# Mutating a nanobody against SdhE

The starting design was a nanobody modelled against the FAD assembly factor SdhE from Betaproteobacteria, meeting a largely helical surface with its CDR1 and CDR3 loops. No binder here was made or assayed; structures and outcomes alike were computed.

Target sequence: MNEIVQDDVIQDARVHHRIRWRARRGLLENDLLLKPFLASRLESLSVDEIQTLDRLLLLGDNELLDVLMGRKGGANAATDALVAQIRKT

Starting nanobody: QVQLVESGGGLVQAGGSLRLSCAASGNLPSLNSWGWYRQTPGSQRELVATIPRGGGDFAGNTNYVDSVKGRFTISGDNAKNTVYLQMSSLKPEDTAVYYCNLGLYFPMIGYTRDYWGQGTQVTVSS

Folding the sequences together gives this model.
């Protein structure tokens, strides 16, 4: 009998690849904020942080920039915490 | 790491009631869906009930398999990371191992991940 570790979202290369792909935006300021963060932190994000990032990436480019720049609050505390991480990277 | 633990199963006479609980460890992503499934030996796992637990715009409807409508109620407590299945008017055909399921959604990347508990036996005697 083998026990399989069940927290495989953070170990699934498809998840990381798709996040990087979807983080490529059409508004340069978003790319400049997201690229360094993903390069340094994506591999260490928790499952909750990955879902929070996925939901953040659902925003259109203008709203995403407003949130990333702190002009508009995120949907919840988890989003605000993730944005703070993005901004200090 | 998400781990699910079911409890509340046991032996009960027909017409009786049981309440199943399933608790998740750790911090759950907010866009999720809970479910209860059941399985008898030699059969595929059958959906019993589901309840979406997403924030705000992702609130959905509970769903039940026809054979339990009006008798079973699924509910959740986000503060405790717990889902319940209240089973009433139990019948011998409800005898099965009941499994808790937690589904996580990642809508932008189009990815889903399911977690399963170990199961809890429910036996309904006639």
């Amino acid at each position: 009998m083998n026990e399989i570790v069940q927290d495989d979202v953070i170990q699934d290369a498809r998840v990381h690849h798709r996040i990087r792909w979807r983080a490529r935006r059409g508004l340069l300021e978003n790319d400049l904020l997201l690229k360094p963060f993903l390069a340094s932190r994506l591999e260490s994000l928790s499952v909750d942080e990955i879902q929070t990032l996925d939901r953040l990436l659902l925003l259109g480019d203008n709203e995403l920039l407003d949130v990333l720049m702190g002009r508009k609050g995120g949907a919840n505390a988890a989003t605000d915490a993730l944005v703070a991480q993005i901004r200090k990277t | 790491q998400v781990q699910l633990v079911e409890s509340g199963g046991g032996l009960v006479q027909a017409g009786g009631s049981l309440r199943l609980s399933c608790a998740a460890s750790g911090n759950l992503p907010s866009l999720n869906s809970w479910g209860w499934y059941r399985q008898t030996p030699g059969s595929q796992r059958e959906l019993v009930a589901t309840i979406p637990r997403g924030g705000g715009d992702f609130a959905g409807n509970t769903n039940y398999v026809d054979s339990v409508k009006g008798r079973f109620t699924i509910s959740g407590d986000n503060a405790k990371n717990t889902v319940y299945l209240q089973m009433s008017s139990l019948k011998p055909e409800d005898t099965a191992v009941y499994y808790c399921n937690l589904g996580l959604y990642f809508p932008m990347i189009g990815y889903t991940r399911d977690y399963w508990g170990q199961g809890t036996q429910v036996t309904v005697s006639s």

Residues are numbered sequentially along each chain, not by an antibody scheme. CDR1 lay against the target's Val47, Asp48, Gln51 and Arg55. In CDR3, Phe106, Met108, Ile109 and Tyr111 covered a mix of nonpolar and polar target side chains, while the loop's backbone hydrogen-bonded to the target's Arg18, Gln51 and Asp54.

Every mutation was in the nanobody, and each mutant was built on the current lead, initially the starting design.

## Mutant 1

Asn27 to His, Leu28 to Tyr, Leu31 to Ala and Tyr105 to Met came together. The first two residues had grazed the target's Asp48; Leu31 had packed against its Gln51 and Arg55, and Tyr105's backbone had bonded to Gln51. Benchmarked against the current lead, this mutant ranked lower for predicted binding.

His27 met target Asp48 and CDR3 gained some contacts, but Ala31 kept only a backbone bond and Ser30 lost its bonds to target Gln51 and Arg55. A loosened CDR1 may have been the cost.

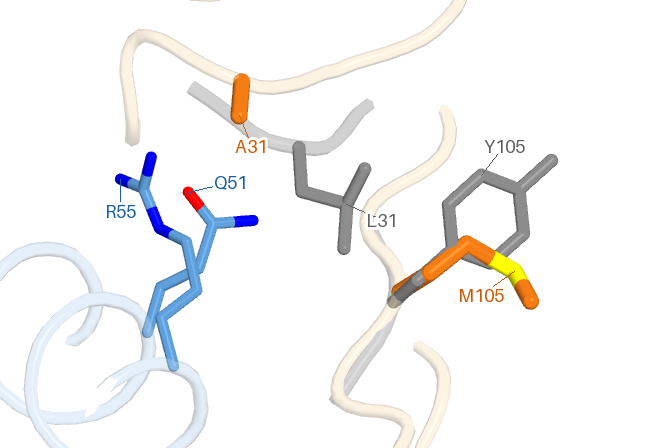
Leu31 to Ala and Tyr105 to Met beside target Gln51 and Arg55, with old side chains gray, new ones orange and target residues blue. Only one of the repeated predictions is pictured each time, with dashes for its possible hydrogen bonds; a bond that most other predictions lack is treated as absent in the text.

## Mutant 2

Leu31 to Tyr, beside target Gln51 and Arg55, accompanied Ile109 to Leu, which replaced a residue nestled against target Val15, Arg18 and Ile19. The mutant showed poorer predicted binding.

The nanobody docked differently, with Tyr31 at target Arg55 and Leu58, and Leu109 at target Ile50 and Gln51. Leucine branches farther from the backbone than isoleucine and may have fitted the original site less well.

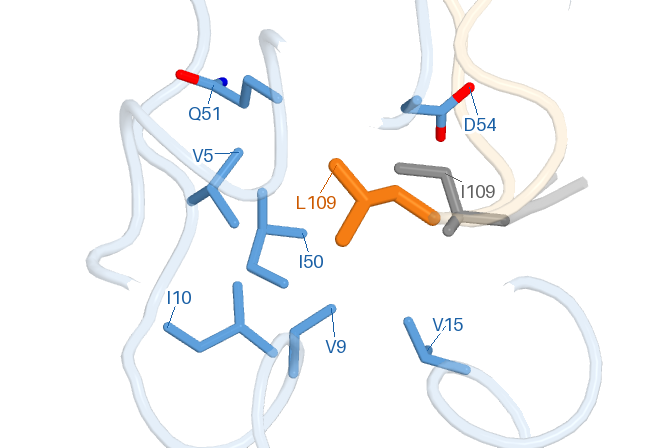
Ile109 to Leu, with the old binder laid onto the new pose, near target Val15, Ile50, Gln51 and Asp54.

## Mutant 3

Gly55 to Asn altered a CDR2 residue that brushed target Arg55, and Phe106 to Ile removed a ring lying against target Val9, Ile50, Gln51 and Asp54. This sequence was predicted to bind much more loosely.

No reliable pose emerged. Isoleucine is hydrophobic too, but perhaps could not replace the ring's broad, flat surface.

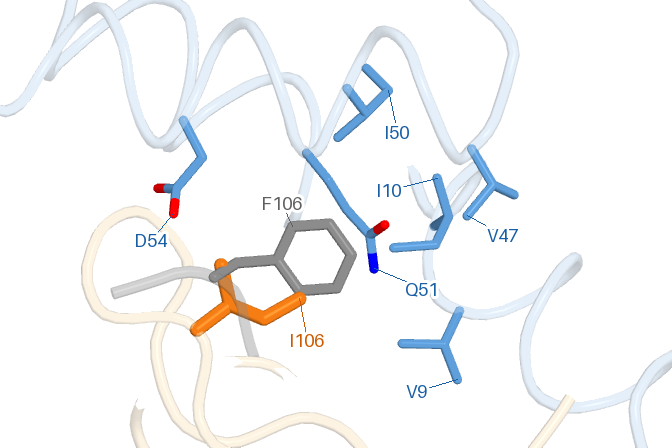
Phe106 to Ile among target Val9, Ile50, Gln51 and Asp54.

## Mutant 4

Phe106 to Asn changed the same ring, alongside Gly110 to Glu, where the backbone had bonded to target Arg18. With these mutations, the modelled binder gripped far worse.

Its placement was uncertain. A small polar amide would probably cover the target's Val9 and Ile50 poorly.

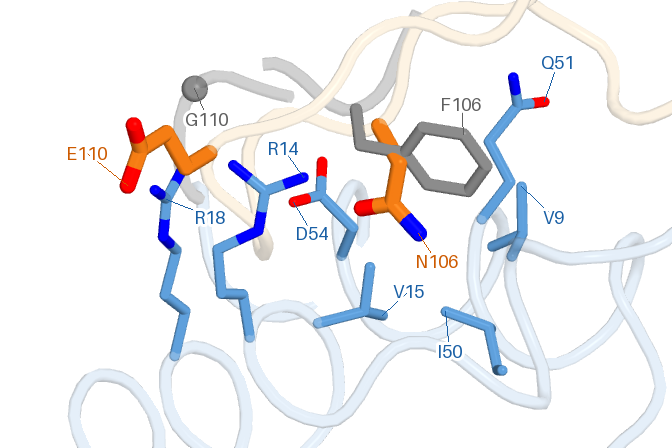
Phe106 to Asn and Gly110 to Glu, laid onto the earlier pose, near target Val9, Arg18 and Ile50.

## Mutant 5

Pro29 to Ile replaced a residue resting on target Val47, Asp48 and Gln51, and Tyr115 to Phe took the hydroxyl off a ring touching target Asp7. Predicted binding strength shrank sharply.

The pose shifted, bringing Ile29 to target Asn76 and Phe115 to target Gln6 and Val47, while Ser30 lost its hydrogen bonds. Proline's rigidity may have been holding CDR1 in place.

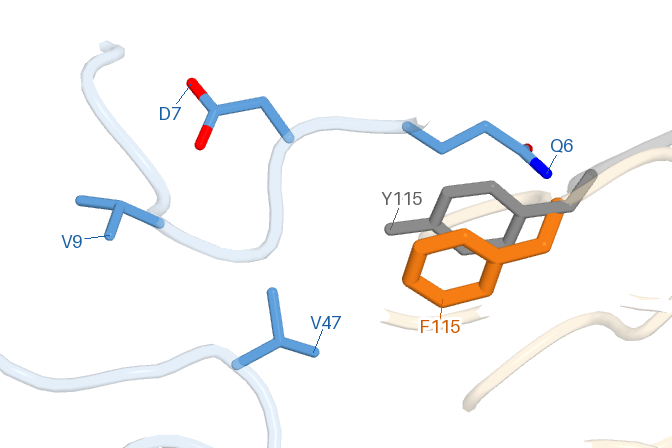
Tyr115 to Phe near target Gln6, Asp7, Val9 and Val47.

## Mutant 6

This mutant combined Ser30 to Met, Gly55 to Asp, Tyr105 to Asp and Met108 to Ile. Ser30 had bonded to target Gln51 and Arg55, Gly55 had skimmed that arginine, and Tyr105 had bonded to Gln51. Met108 had packed against target Arg22, Asp54, Leu57 and Leu58. Against the current lead, the mutant ranked far lower for predicted binding.

Without a dependable pose, no single cause could be identified.

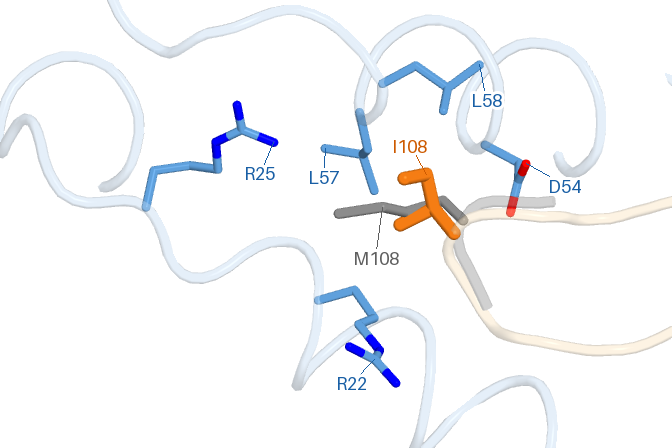
Met108 to Ile beside target Arg22, Asp54, Leu57 and Leu58.

## Mutant 7

Gly110 to Ser, at the backbone bond to target Arg18, came with Tyr111 to Gly. That tyrosine had covered target Val9, Asp12 and Val15 and hydrogen-bonded to the aspartate. The mutant showed much poorer predicted binding.

No convincing complex formed. Glycine offers neither ring nor hydroxyl, so stripping position 111 was a likely cause.

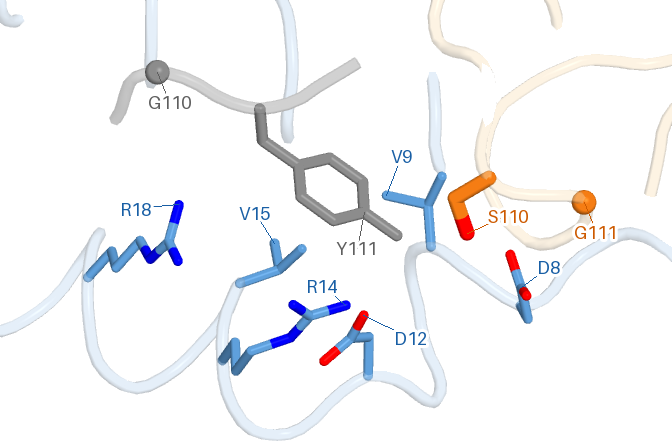
Gly110 to Ser and Tyr111 to Gly, laid onto the earlier pose, near target Val9, Asp12, Val15 and Arg18.

## Mutant 8

Phe58 to Asp changed a CDR2 residue with no lasting target contact, and Met108 to Leu changed the one against target Arg22, Asp54, Leu57 and Leu58. This sequence was predicted to bind more loosely.

Leu108 kept all of methionine's partners and Asp58 stayed clear of the target, so the contacts did not explain the decline.

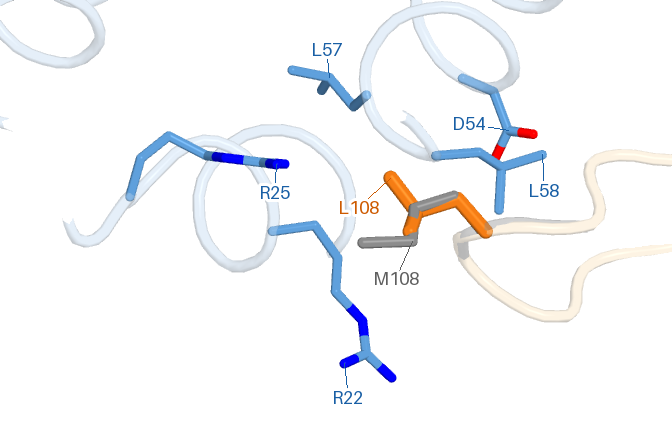
Met108 to Leu beside target Arg22, Asp54, Leu57 and Leu58.

## Mutant 9

Met108 to Asp, at that same site, was paired with Tyr115 to Trp, next to target Asp7. With these mutations, the modelled binder gripped far worse.

The pose was unresolved. A carboxylate beside the target's Asp54 and two leucines would plausibly suffer both repulsion and the loss of surrounding water.

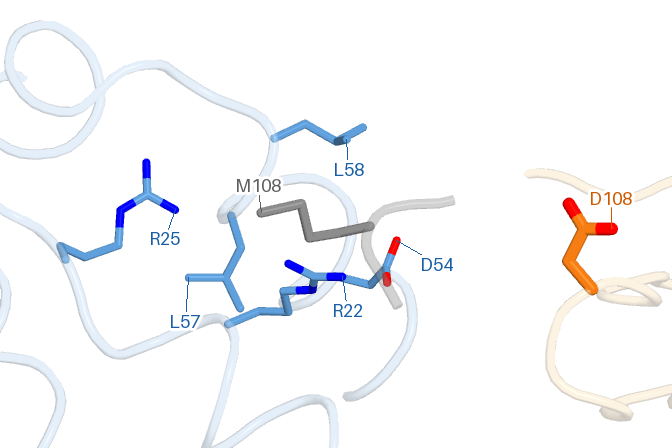
Met108 to Asp, laid onto the earlier pose, beside target Arg22, Asp54, Leu57 and Leu58.

## Mutant 10

Leu31 to Ile, against target Gln51 and Arg55, joined Phe106 to Pro, over target Val9 and Ile50. Computed binding strength fell steeply.

No trustworthy pose was found. Proline removed the aromatic ring and may also have bent the CDR3 backbone.

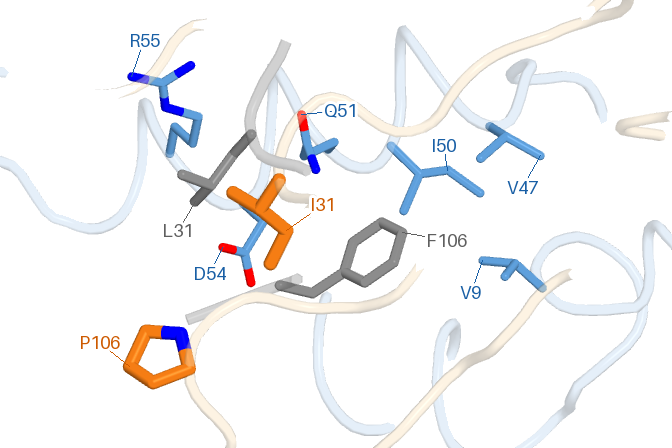
Leu31 to Ile and Phe106 to Pro, laid onto the earlier pose, near target Val9, Ile50, Gln51 and Arg55.

## Mutant 11

Gly55 to Leu added bulk near target Arg55, and Phe106 to Trp enlarged the ring against target Val9, Ile50, Gln51 and Asp54. Compared with the current lead, this mutant ranked far lower for predicted binding.

It could not be placed reliably. Tryptophan may have been too large, although losing the glycine could also have mattered.

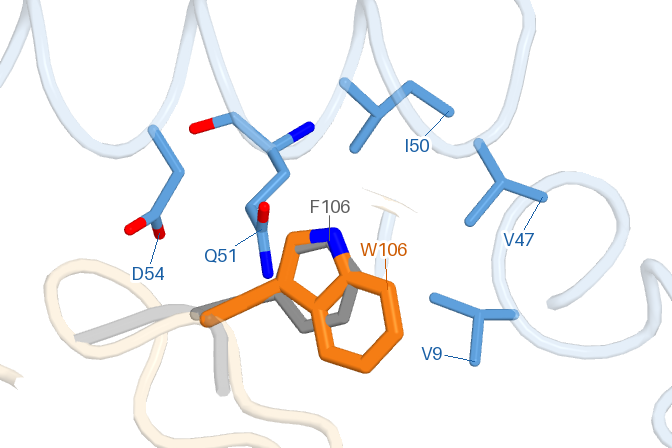
Phe106 to Trp among target Val9, Ile50, Gln51 and Asp54.

## Mutant 12

Ser30 to Arg and Leu31 to Tyr changed the pair facing target Gln51 and Arg55. With them came Gly54 to Thr, which had no stable target contact, and Met108 to Ala, by target Arg22, Asp54, Leu57 and Leu58. The mutant showed better predicted binding and became the current lead, carrying all four mutations forward.

Arg30 formed a salt bridge with target Asp48 and touched target Ala78, while Tyr31 kept leucine's partners and Thr54 made no steady contact. Ala108 still met both target leucines and added a backbone bond to target Arg22. Tyr115 now bonded to target Asp8. Charge pairing and a compact fit at 108 may both have helped, but neither was isolated.

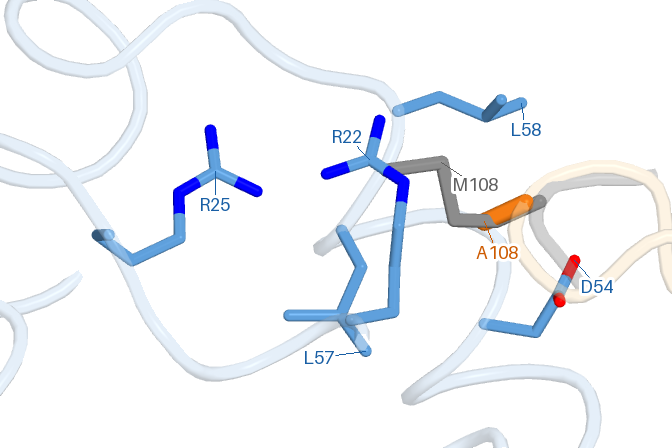
Met108 to Ala beside target Arg22, Asp54, Leu57 and Leu58.

## Mutant 13

Tyr31 to Pro, Phe106 to Gln, Ile109 to Leu and Tyr115 to Gly replaced residues resting on target Arg55, Ile50, Ile19 and Asp8, respectively. This sequence was predicted to bind much more loosely.

No credible pose remained, probably because three aromatic contacts vanished at once.

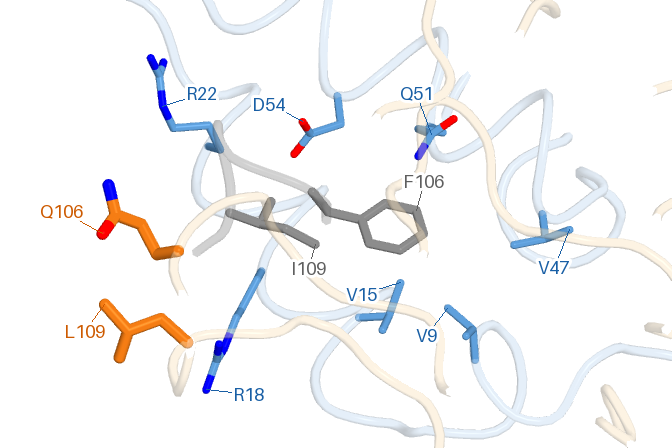
Ile109 to Leu and Phe106 to Gln, laid onto the earlier pose, near target Val9, Val15, Arg18 and Asp54.

## Mutant 14

Tyr105 to Lys and Gly110 to Glu changed residues whose backbones had bonded to target Gln51 and Arg18, respectively. With these mutations, the modelled binder gripped better, and both passed into the new lead.

Both backbone bonds persisted, but neither side chain gained a contact, leaving the improvement unexplained. Longer-range attraction to the target's charges was one possibility. Glu110's success here suggested that Asn106 had been the main liability in mutant 4.

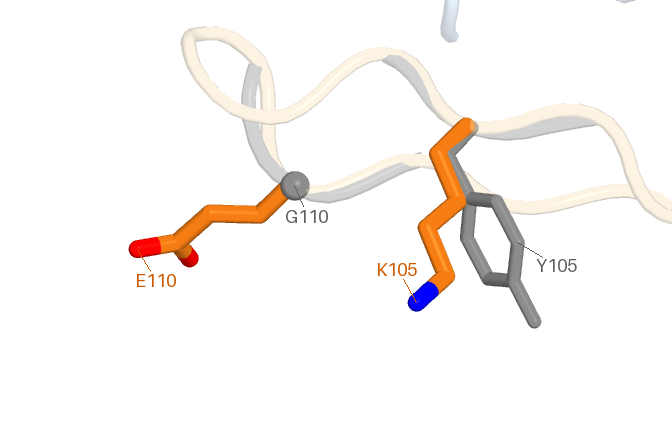
Tyr105 to Lys and Gly110 to Glu, with no target residue close enough to be drawn.

## Mutant 15

Phe106 to His changed the ring over target Val9 and Ile50, and Tyr115 to Leu removed the hydroxyl available to target Asp8. Predicted binding strength shrank greatly.

The model gave no firm placement. Histidine is aromatic, but was perhaps too small and polar for this patch.

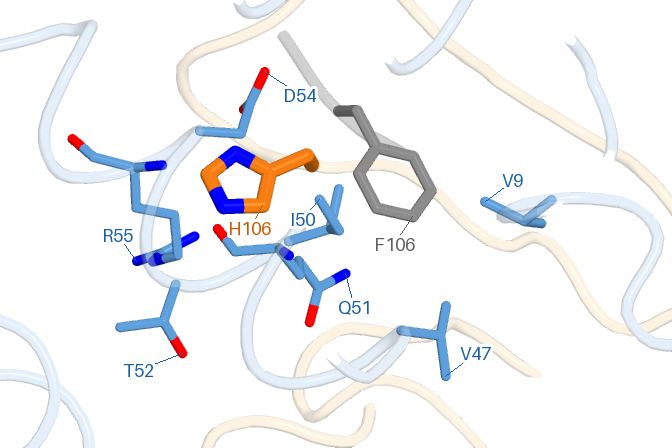
Phe106 to His, laid onto the earlier pose, among target Val9, Ile50, Gln51 and Asp54.

## Mutant 16

Ile109 to Val shortened the side chain against target Val15, Arg18 and Ile19, while Glu110 to Ala altered the residue bonded to that arginine. Benchmarked against the current lead, this mutant ranked far lower for predicted binding.

Val109 no longer reached target Val15, and Ala110 only brushed target Arg18. The pose shifted and Arg30 lost its salt bridge, suggesting that the fit of CDR3 also positioned CDR1.

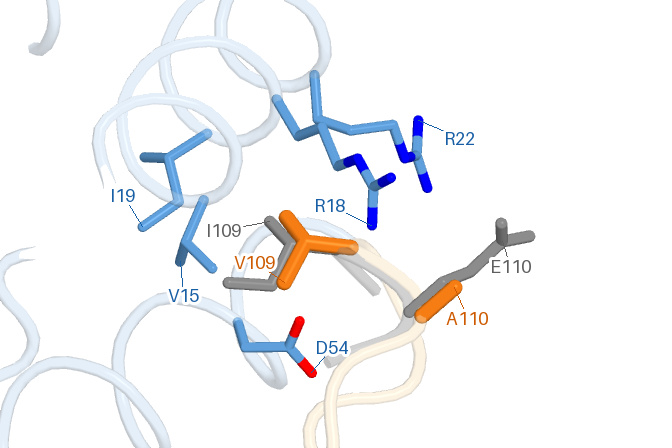
Ile109 to Val and Glu110 to Ala near target Val15, Arg18 and Ile19.

## Mutant 17

Arg30 to Glu reversed the charge paired with target Asp48, and Pro107 to Arg replaced a residue touching target Leu58. The mutant showed much poorer predicted binding.

No reliable complex emerged. Glutamate would be expected to repel the aspartate, and losing proline may have loosened CDR3.

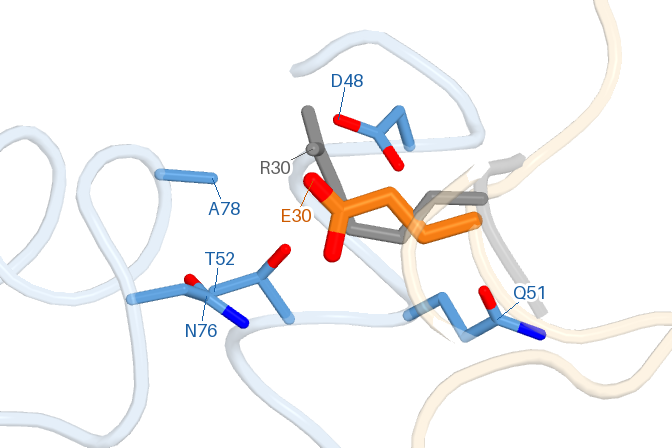
Arg30 to Glu, laid onto the earlier pose, near target Asp48, Gln51 and Ala78.

## Mutant 18

Arg30 to Ser and Glu110 to Gly restored two starting residues, at the contacts with target Asp48 and Arg18. This sequence was predicted to bind more loosely.

Both positions kept their backbone bonds, but Ser30 lacked the salt bridge and the contact with target Ala78. This supported a role for Arg30, though Glu110 was lost too.

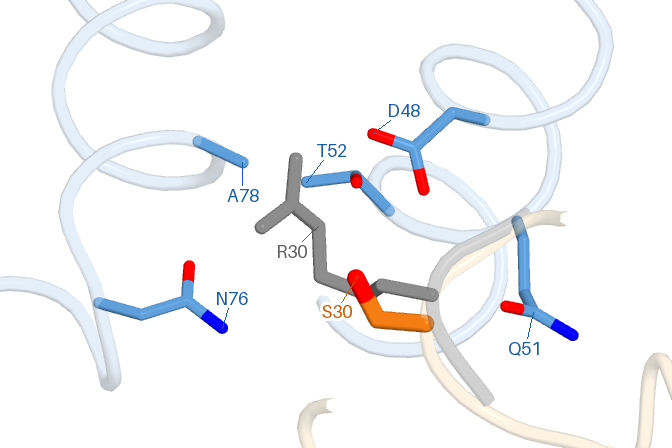
Arg30 to Ser near target Asp48, Gln51 and Ala78.

## Mutant 19

Arg30 to His, Tyr31 to Gln, Phe106 to Asn and Pro107 to Ile came together. Arg30 had paired with target Asp48, and Tyr31 had met target Gln51, Arg55 and Asn76. Phe106 and Pro107 had rested on target Ile50 and Leu58, respectively. With these mutations, the modelled binder gripped far worse.

Its position was undetermined, plausibly because both loops lost anchoring side chains.

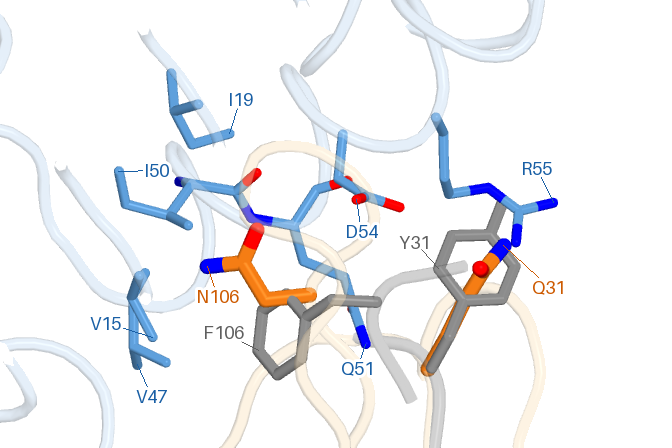
Phe106 to Asn and Tyr31 to Gln, laid onto the earlier pose, near target Ile50, Gln51, Asp54 and Arg55.

## The final design and what SdhE favors

Mutant 14 was the best overall, with a confidently modelled interface and far better predicted binding than the start. It carried Ser30 to Arg, Leu31 to Tyr, Gly54 to Thr, Tyr105 to Lys, Met108 to Ala and Gly110 to Glu.

Final nanobody: QVQLVESGGGLVQAGGSLRLSCAASGNLPRYNSWGWYRQTPGSQRELVATIPRTGGDFAGNTNYVDSVKGRFTISGDNAKNTVYLQMSSLKPEDTAVYYCNLGLKFPAIEYTRDYWGQGTQVTVSS

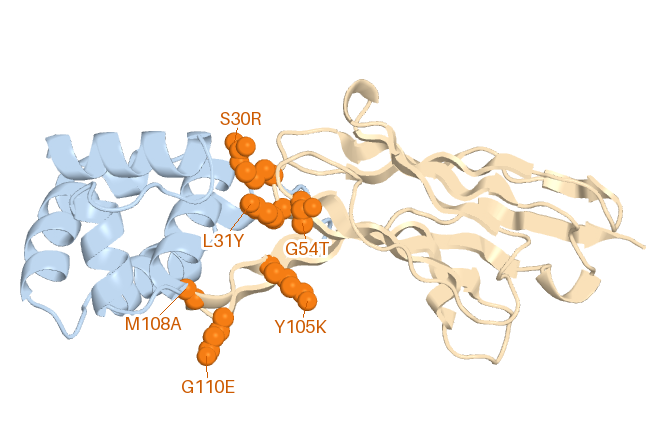
The whole final complex, with the target pale blue, the binder pale orange and side chains that differ from the start as orange spheres.

Because mutations always came in groups, the preferences at single positions remain inferences. In CDR3, the predictions favor Phe106 over the target's Val9 and Ile50, Ile109 against its Val15 and Ile19, and Tyr111 reaching its Asp12. Small, nonpolar alanine suffices at 108, within a stretch of backbone bonded to target Arg18, Arg22 and Asp54. Lys105 and Glu110 are favored as a pair, for unclear reasons. Around this core, the predictions favor complementing the target's acids, with Arg30 at Asp48 and both Arg113 and Tyr115 at Asp8, while Tyr31 covers target Gln51 and Arg55.

The predictions argue against replacing Phe106, even with another ring, and against reshaping Ile109, stripping Tyr111 or Tyr115, giving up Pro29 or Pro107, or placing an acid at 30 or 108, where the target already presents an aspartate.